# Variants of a minibinder against Trm112p-like protein

The target is Trm112p-like protein: MINKDLLEIVACPETLQPLTEADGALIARVNAAIAGRTLTNVGGERVTEPIEGGLLREDGQIVYPIRDGIPVLLVDEGIAVPAA

The starting binder: QNIFDELRDTFKKFDDKKIRKDLLGFADDFEKLEEKFLKSDGSEKAKKRAEREARKIHFDTLMHFVNNGLAGHKASIFDAFYFYNELGKKVKQ

Predicted structure:
């Protein structure tokens, strides 16, 4: 659970769009893609470790991972949300 | 010309001495991290360590804004994001 006051001040580092906590279904979908070795982040690096959570951009297109309880708010670390 | 001098210039404008000192300390921590990384072997291990340390400094800076009721200081918050991302780019080179 990310601090609610922190969520008010964080934004997509690229577009400045608001972020909200990703639900468990989205995290499971991302982690399945990681396990299947089909997931590359915005910076072109393959994502090899499951994420414990994420912050979803308002347009639904990018999720930023949460690792060790800390959001990774770097443009290149964004993960494109897999199509349903 | 140093990007962390620019970050410190933003933080120097805070009137509260304790808040200002703490924010300047975070800027110093970013600069020390960059220096430590530039002295490293530049390996993938060194890059991952630098990224982990940088995101902790960034998180601590943001929590400092939250904990002191400074969420309205949008320009200073944006500068913290900007310089964190500039450091992240340097680490990935």
């Amino acid at each position: 659970m990310i601090n609610k006051d922190l969520l008010e001040i964080v934004a997509c580092p690229e577009t400045l769009q608001p972020l909200t906590e990703a639900d468990g279904a989205l995290i499971a979908r991302v982690n399945a893609a990681i396990a299947g070795r089909t997931l590359t982040n915005v910076g072109g690096e393959r994502v090899t470790e499951p994420i414990e959570g994420g912050l979803l951009r308002e347009d639904g297109q990018i999720v930023y991972p949460i690792r060790d309880g800390i959001p990774v708010l770097l443009v290149d670390e964004g993960i494109a949300v897999p199509a349903a | 010309q140093n990007i962390f001098d620019e970050l410190r210039d933003t933080f120097k404008k805070f009137d509260d001495k304790k808040i200002r000192k703490d924010l300047l300390g975070f800027a110093d921590d970013f600069e020390k991290l960059e220096e430590k990384f530039l002295k490293s072997d530049g390996s993938e291990k060194a890059k991952k360590r630098a990224e982990r340390e940088a995101r902790k400094i960034h998180f601590d800076t943001l929590m400092h804004f939250v904990n002191n009721g400074l969420a309205g200081h949008k320009a200073s918050i944006f500068d913290a994001f900007y310089f964190y991302n500039e450091l992240g780019k340097k680490v990935k080179q």

All structures here are computed, so every effect on binding is a prediction rather than a measurement.

## 1. F37L

The starting binder is our first template. F37L shrinks a helix 2 side chain that makes no lasting contact with the target. The mutant should bind about as well as the template does. Leucine makes no steady contact either, which probably explains the indifference, and we keep F37.

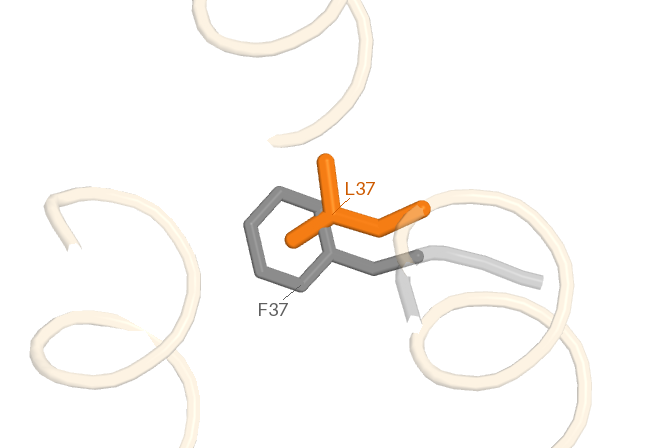
F37L, with the old side chain gray and the new one orange; target residues, blue in close-ups, are too distant to appear here. Only one of the repeated predictions is pictured each time, with dashes for its possible hydrogen bonds; the description keeps to bonds found in a majority of the models.

## 2. L62F

L62F puts an aromatic ring on helix 3, where the leucine rests against target L6 and I9. According to the structural model, this sharply decreases binding. The variant cannot be placed reliably on the target, so we have no new contacts to read. My guess is that the ring is too bulky to sit against this target helix. L62 stays.

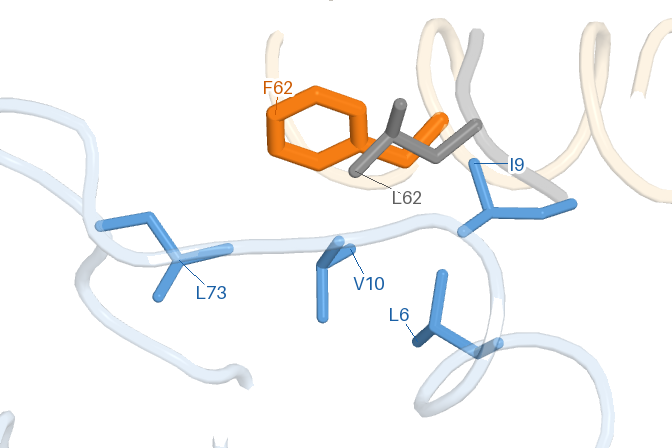
L62F beside target L6, I9, V10 and L73.

## 3. K74N

K74N replaces a helix 4 lysine that just grazes target E8. When it is introduced into the template, predicted binding declines. The shorter, neutral asparagine finds no stable partner. Lysine may offer a loose attraction to the glutamate, since opposite charges need not touch to interact, and we retain it.

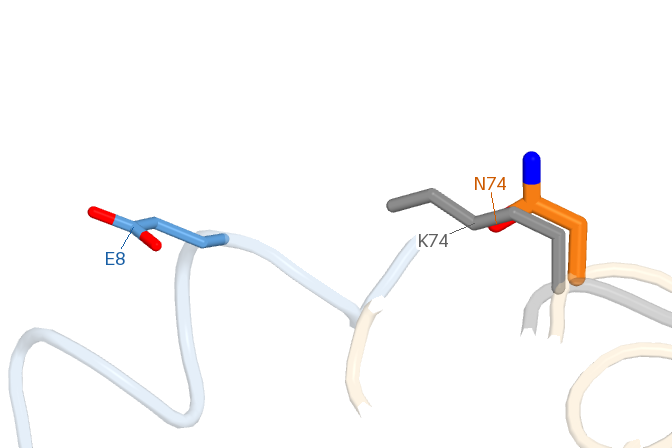
K74N with target E8.

## 4. E51L

On helix 3, E51L swaps an acid for a hydrophobic side chain at a position that brushes target V72 and L74. Modelled binding strength is far higher than for the template. The leucine only skims target L74 and E77, while binder R55 gains packing against target R67.

Those contacts seem too modest for so large an effect. The benefit may come from removing a carboxylate that is costly to desolvate beside hydrophobic residues and is repelled by target E77. This variant becomes the template.

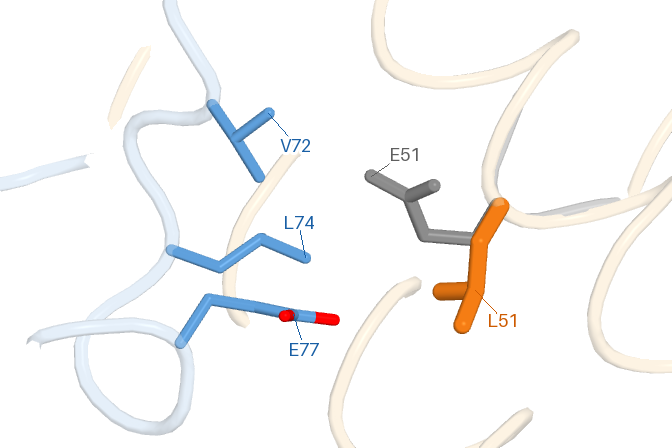
E51L with target V72, L74 and E77.

## 5. F65L

F65L removes a helix 3 ring that makes only glancing contact with target I9. Introducing it greatly lowers the predicted affinity, and no dependable binding pose emerges. So light a contact hardly explains the loss; I suspect the ring supports the binder's own packing next to interface residues L62 and V66. The template keeps F65.

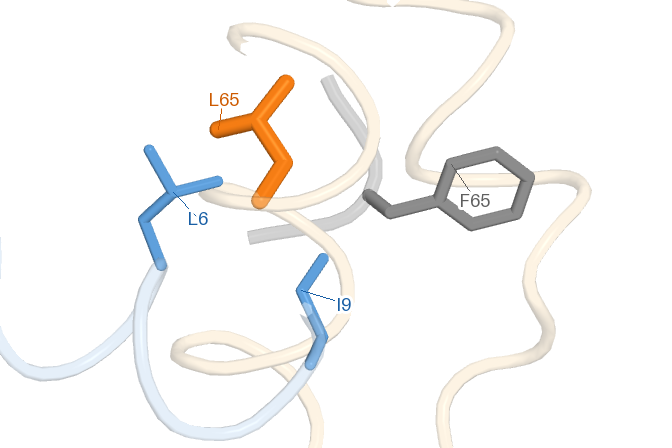
F65L, with the variant superimposed on the earlier design's pose, near target L6 and I9.

## 6. F65Y

F65Y keeps that ring at the edge of target I9 and adds a hydroxyl. Here the prediction is that binding is far down. Tyrosine has no steady hold on the target. Binder R55 loses its packing on target R67 and its salt bridge to D68, and binder K92 loses its bridge to target E45. Such scattered changes suggest that accommodating the hydroxyl shifts how the binder sits. We leave the template alone.

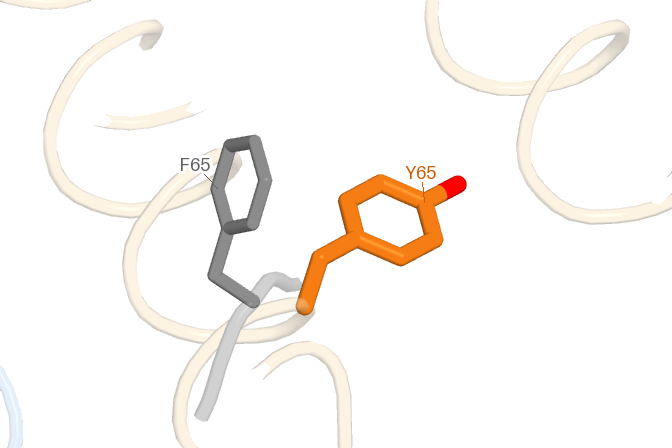
F65Y, with the old binder superimposed on the new pose and no target residue near enough to draw.

## 7. M63Y

M63Y exchanges a flexible helix 3 methionine, lying against target L6, for a rigid aromatic. The mutant should bind much less avidly than the template. Tyrosine meets target N3 instead of L6; binder R55 also lets go of target R67, and binder K92 of target E45 and D76. Methionine probably moulds itself to the target leucine in a way the ring cannot, so M63 remains.

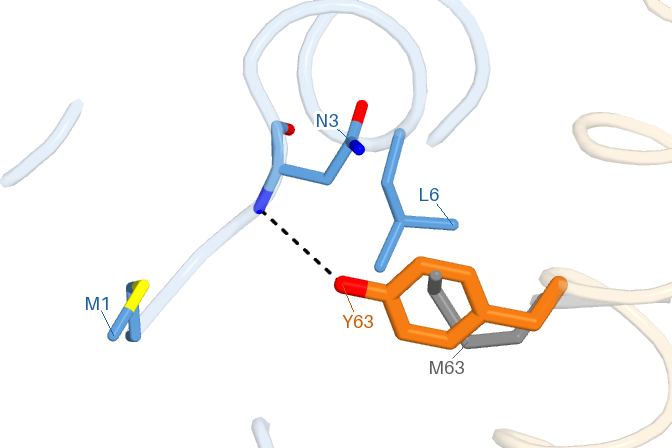
M63Y with target M1, N3 and L6.

## 8. R55A

R55A truncates a helix 3 arginine that packs against target R67 and I70 and forms a salt bridge with D68. In the model, the mutation increases binding. Alanine lightly touches target I70 and P71, and binder M63 picks up target N3.

An exposed salt bridge is often worth little, and this one may not repay the cost of ordering a long, positive side chain beside the target's own arginine. R55A joins E51L in the template.

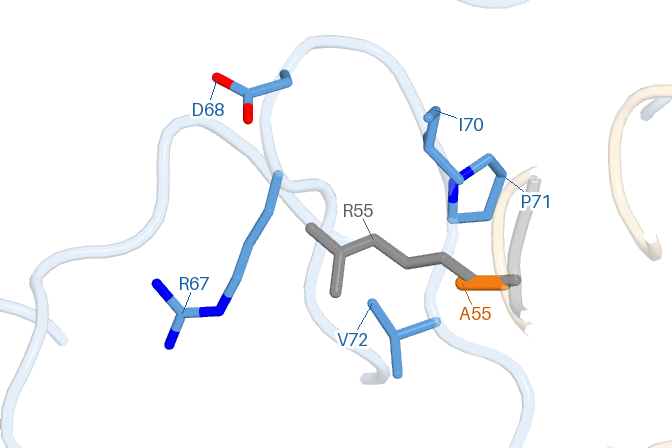
R55A with target R67, D68, I70, P71 and V72.

## 9. Y84F

Y84F takes the hydroxyl off a helix 4 tyrosine that lies against target L73 and L74. With this mutation in the template, computed binding declines. Phenylalanine packs against the same leucines, so the contacts don't account for the difference. Perhaps the hydroxyl suits a partly solvated spot beside the loop backbone. We keep Y84.

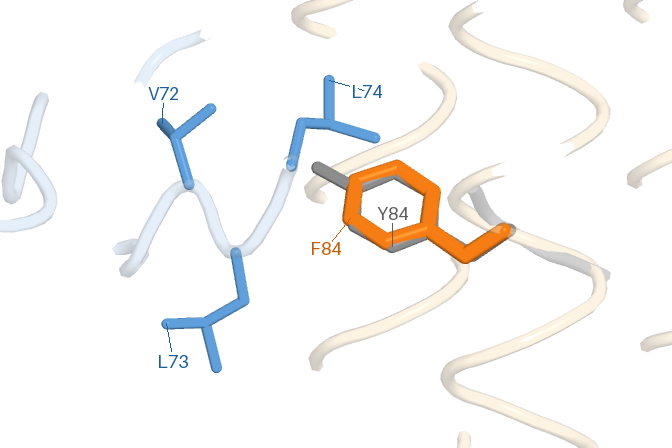
Y84F beside target V72, L73 and L74.

## 10. F81L

F81L trims a helix 4 side chain that sits against target V10 and L73. Predicted binding strength comes out higher than for the template. Leucine packs on target P13 instead, and binder N85 now reaches that proline too. Meanwhile binder M63 loses target N3, and binder V66 loses target L6.

The smaller side chain may let helix 4 settle against the proline's loop, a trade that apparently outweighs the losses on helix 3. F81L is carried forward.

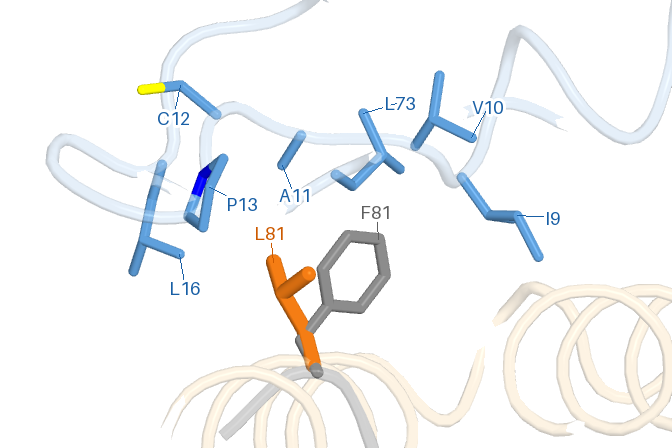
F81L among target residues including V10, P13, L16 and L73.

## 11. F65W

F65W enlarges the helix 3 ring, which still only grazes target I9. Introducing it lowers the expected affinity a great deal. Tryptophan makes no persistent target contact, binder N85 loses target P13, and the bridge from binder K92 to target E45 breaks. Smaller, more polar and larger replacements all fare badly, which suggests that the binder's own packing is fitted closely to phenylalanine. F65 stays.

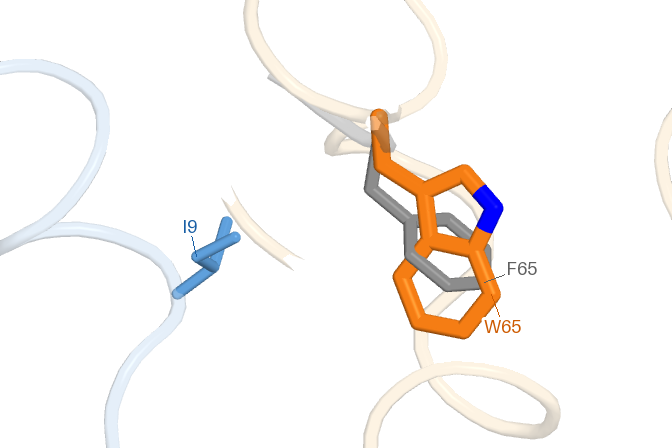
F65W with target I9.

## 12. G88L

G88L adds a side chain where helix 4 passes target L74 with only slight contact. The computed call is that binding is sharply down. The new leucine does pack on target L74, as does binder L51, and binder K48 gains a salt bridge to target E45. However, binder N85 loses both its hydrogen bond to the target L73 backbone and its packing on L74. Binder H58 also leaves target L73, and binder R52 approaches the like charge of target R67.

Glycine probably permits a close approach that leucine wedges apart, so we keep it.

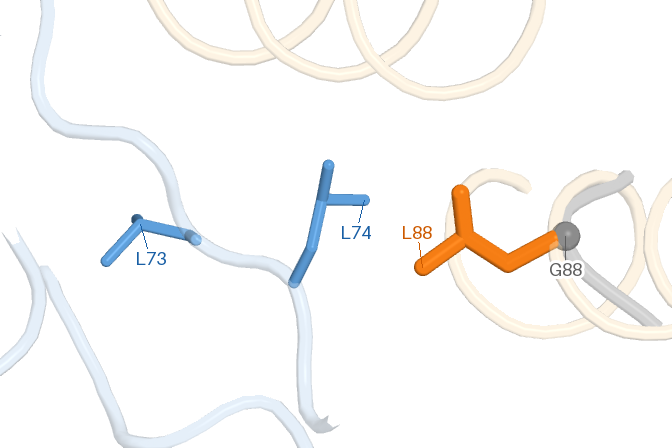
G88L, with the old binder superimposed on the new pose, beside target L73 and L74.

## 13. A80V

A80V adds bulk at a helix 4 position with no regular target contact. The mutant should bind much as the template does. Valine doesn't engage the target either, and the binder seems to have room for it. With nothing gained, A80 remains.

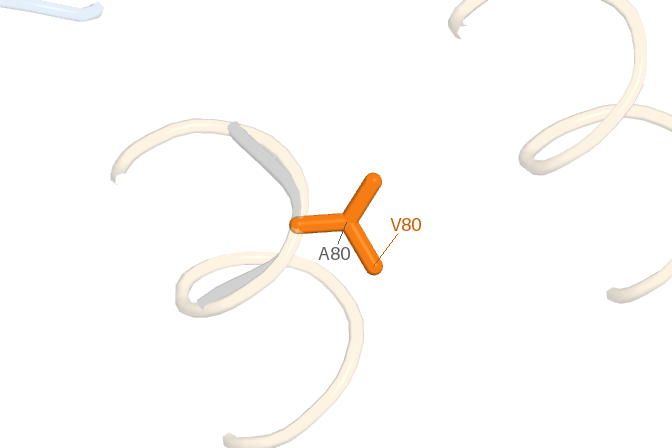
A80V, with no target residue close enough to show.

## 14. K92L

Near the end of helix 4, K92L removes a lysine that forms salt bridges with target E45 and E77 and packs against D76 and E77. According to the model, binding is essentially unaffected. Leucine retains only the contact with target D76. The bridges presumably yield little once desolvation is paid for, so losing the one to E45 in earlier variants may have been a symptom more than a cause. The template keeps K92.

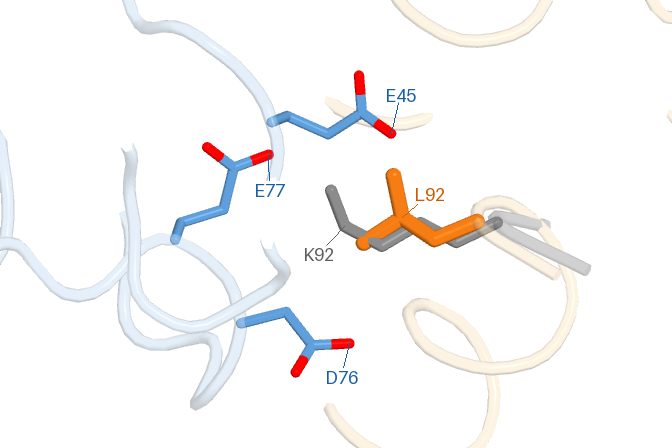
K92L with target E45, D76 and E77.

## 15. Y84W

Y84W places a larger ring where the helix 4 tyrosine contacts target L73 and L74. When it enters the template, predicted binding declines steeply. Tryptophan keeps the packing on target L74 but trades that on L73 for a backbone hydrogen bond. Binder V66 regains target L6, while binder R52 comes close to the similarly charged target R67. The indole may force a poorer overall fit than its hydrogen bond can offset. Y84 stays.

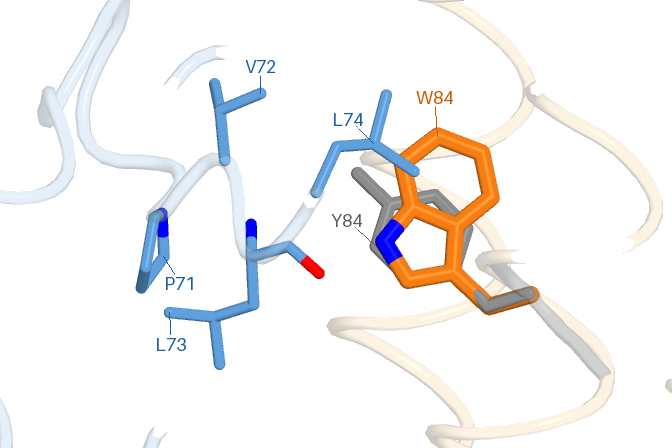
Y84W with target P71, V72, L73 and L74.

## 16. A75S

A75S adds a hydroxyl to a helix 4 residue that has no sustained contact with the target. Modelled binding strength seems level with the template. Serine likewise finds no target partner, which probably explains the result, and the mutation is not adopted.

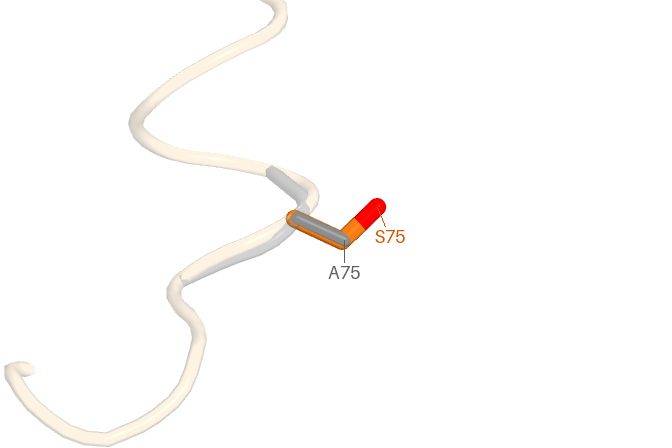
A75S, with no target residue within drawing distance.

## The final design and what the target wants

The best design carries E51L, R55A and F81L, and is predicted to bind far better than the start. Its sequence: QNIFDELRDTFKKFDDKKIRKDLLGFADDFEKLEEKFLKSDGSEKAKKRALREAAKIHFDTLMHFVNNGLAGHKASIFDALYFYNELGKKVKQ

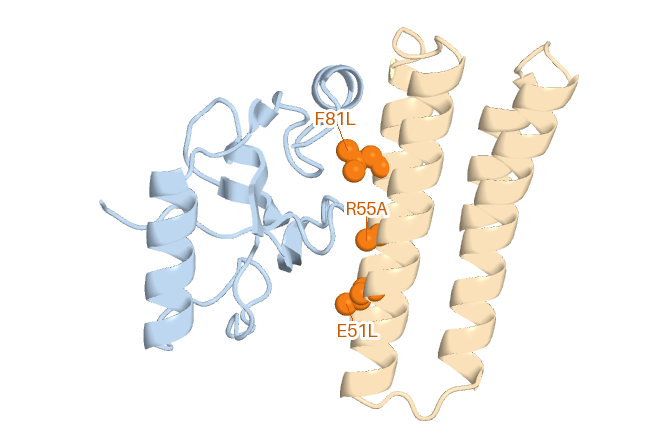
The final complex, with the target pale blue, the binder pale orange and the side chains changed by E51L, R55A and F81L as orange spheres.

The predictions favor a largely hydrophobic face on binder helices 3 and 4. Binder F59, L62, M63, V66 and I77 cover the target helix bearing L6 and I9. Binder K56 and F59 meet target I70, while binder F78 and L81 meet target L16 and P13, respectively. Binder H58, Y84 and N85 hold the target segment around L73 and L74, with N85 hydrogen-bonded to the backbone of L73 and V75.

Fit appears to matter more than size. On the binder, the models prefer leucine to glutamate at 51, alanine to arginine at 55, and leucine to phenylalanine at both 62 and 81. They also favor keeping flexible M63, tyrosine at 84, glycine at 88 and phenylalanine at 65, although that ring scarcely reaches the target. Positions 37, 75 and 80 tolerate the modest changes tried.

Charge has to be judged site by site: lysine is preferred to asparagine at binder position 74, yet the salt bridges from 55 and 92 appear dispensable. Above all, the predictions argue against extra bulk at binder positions 62, 63, 65, 84 and 88, even when it creates a new contact.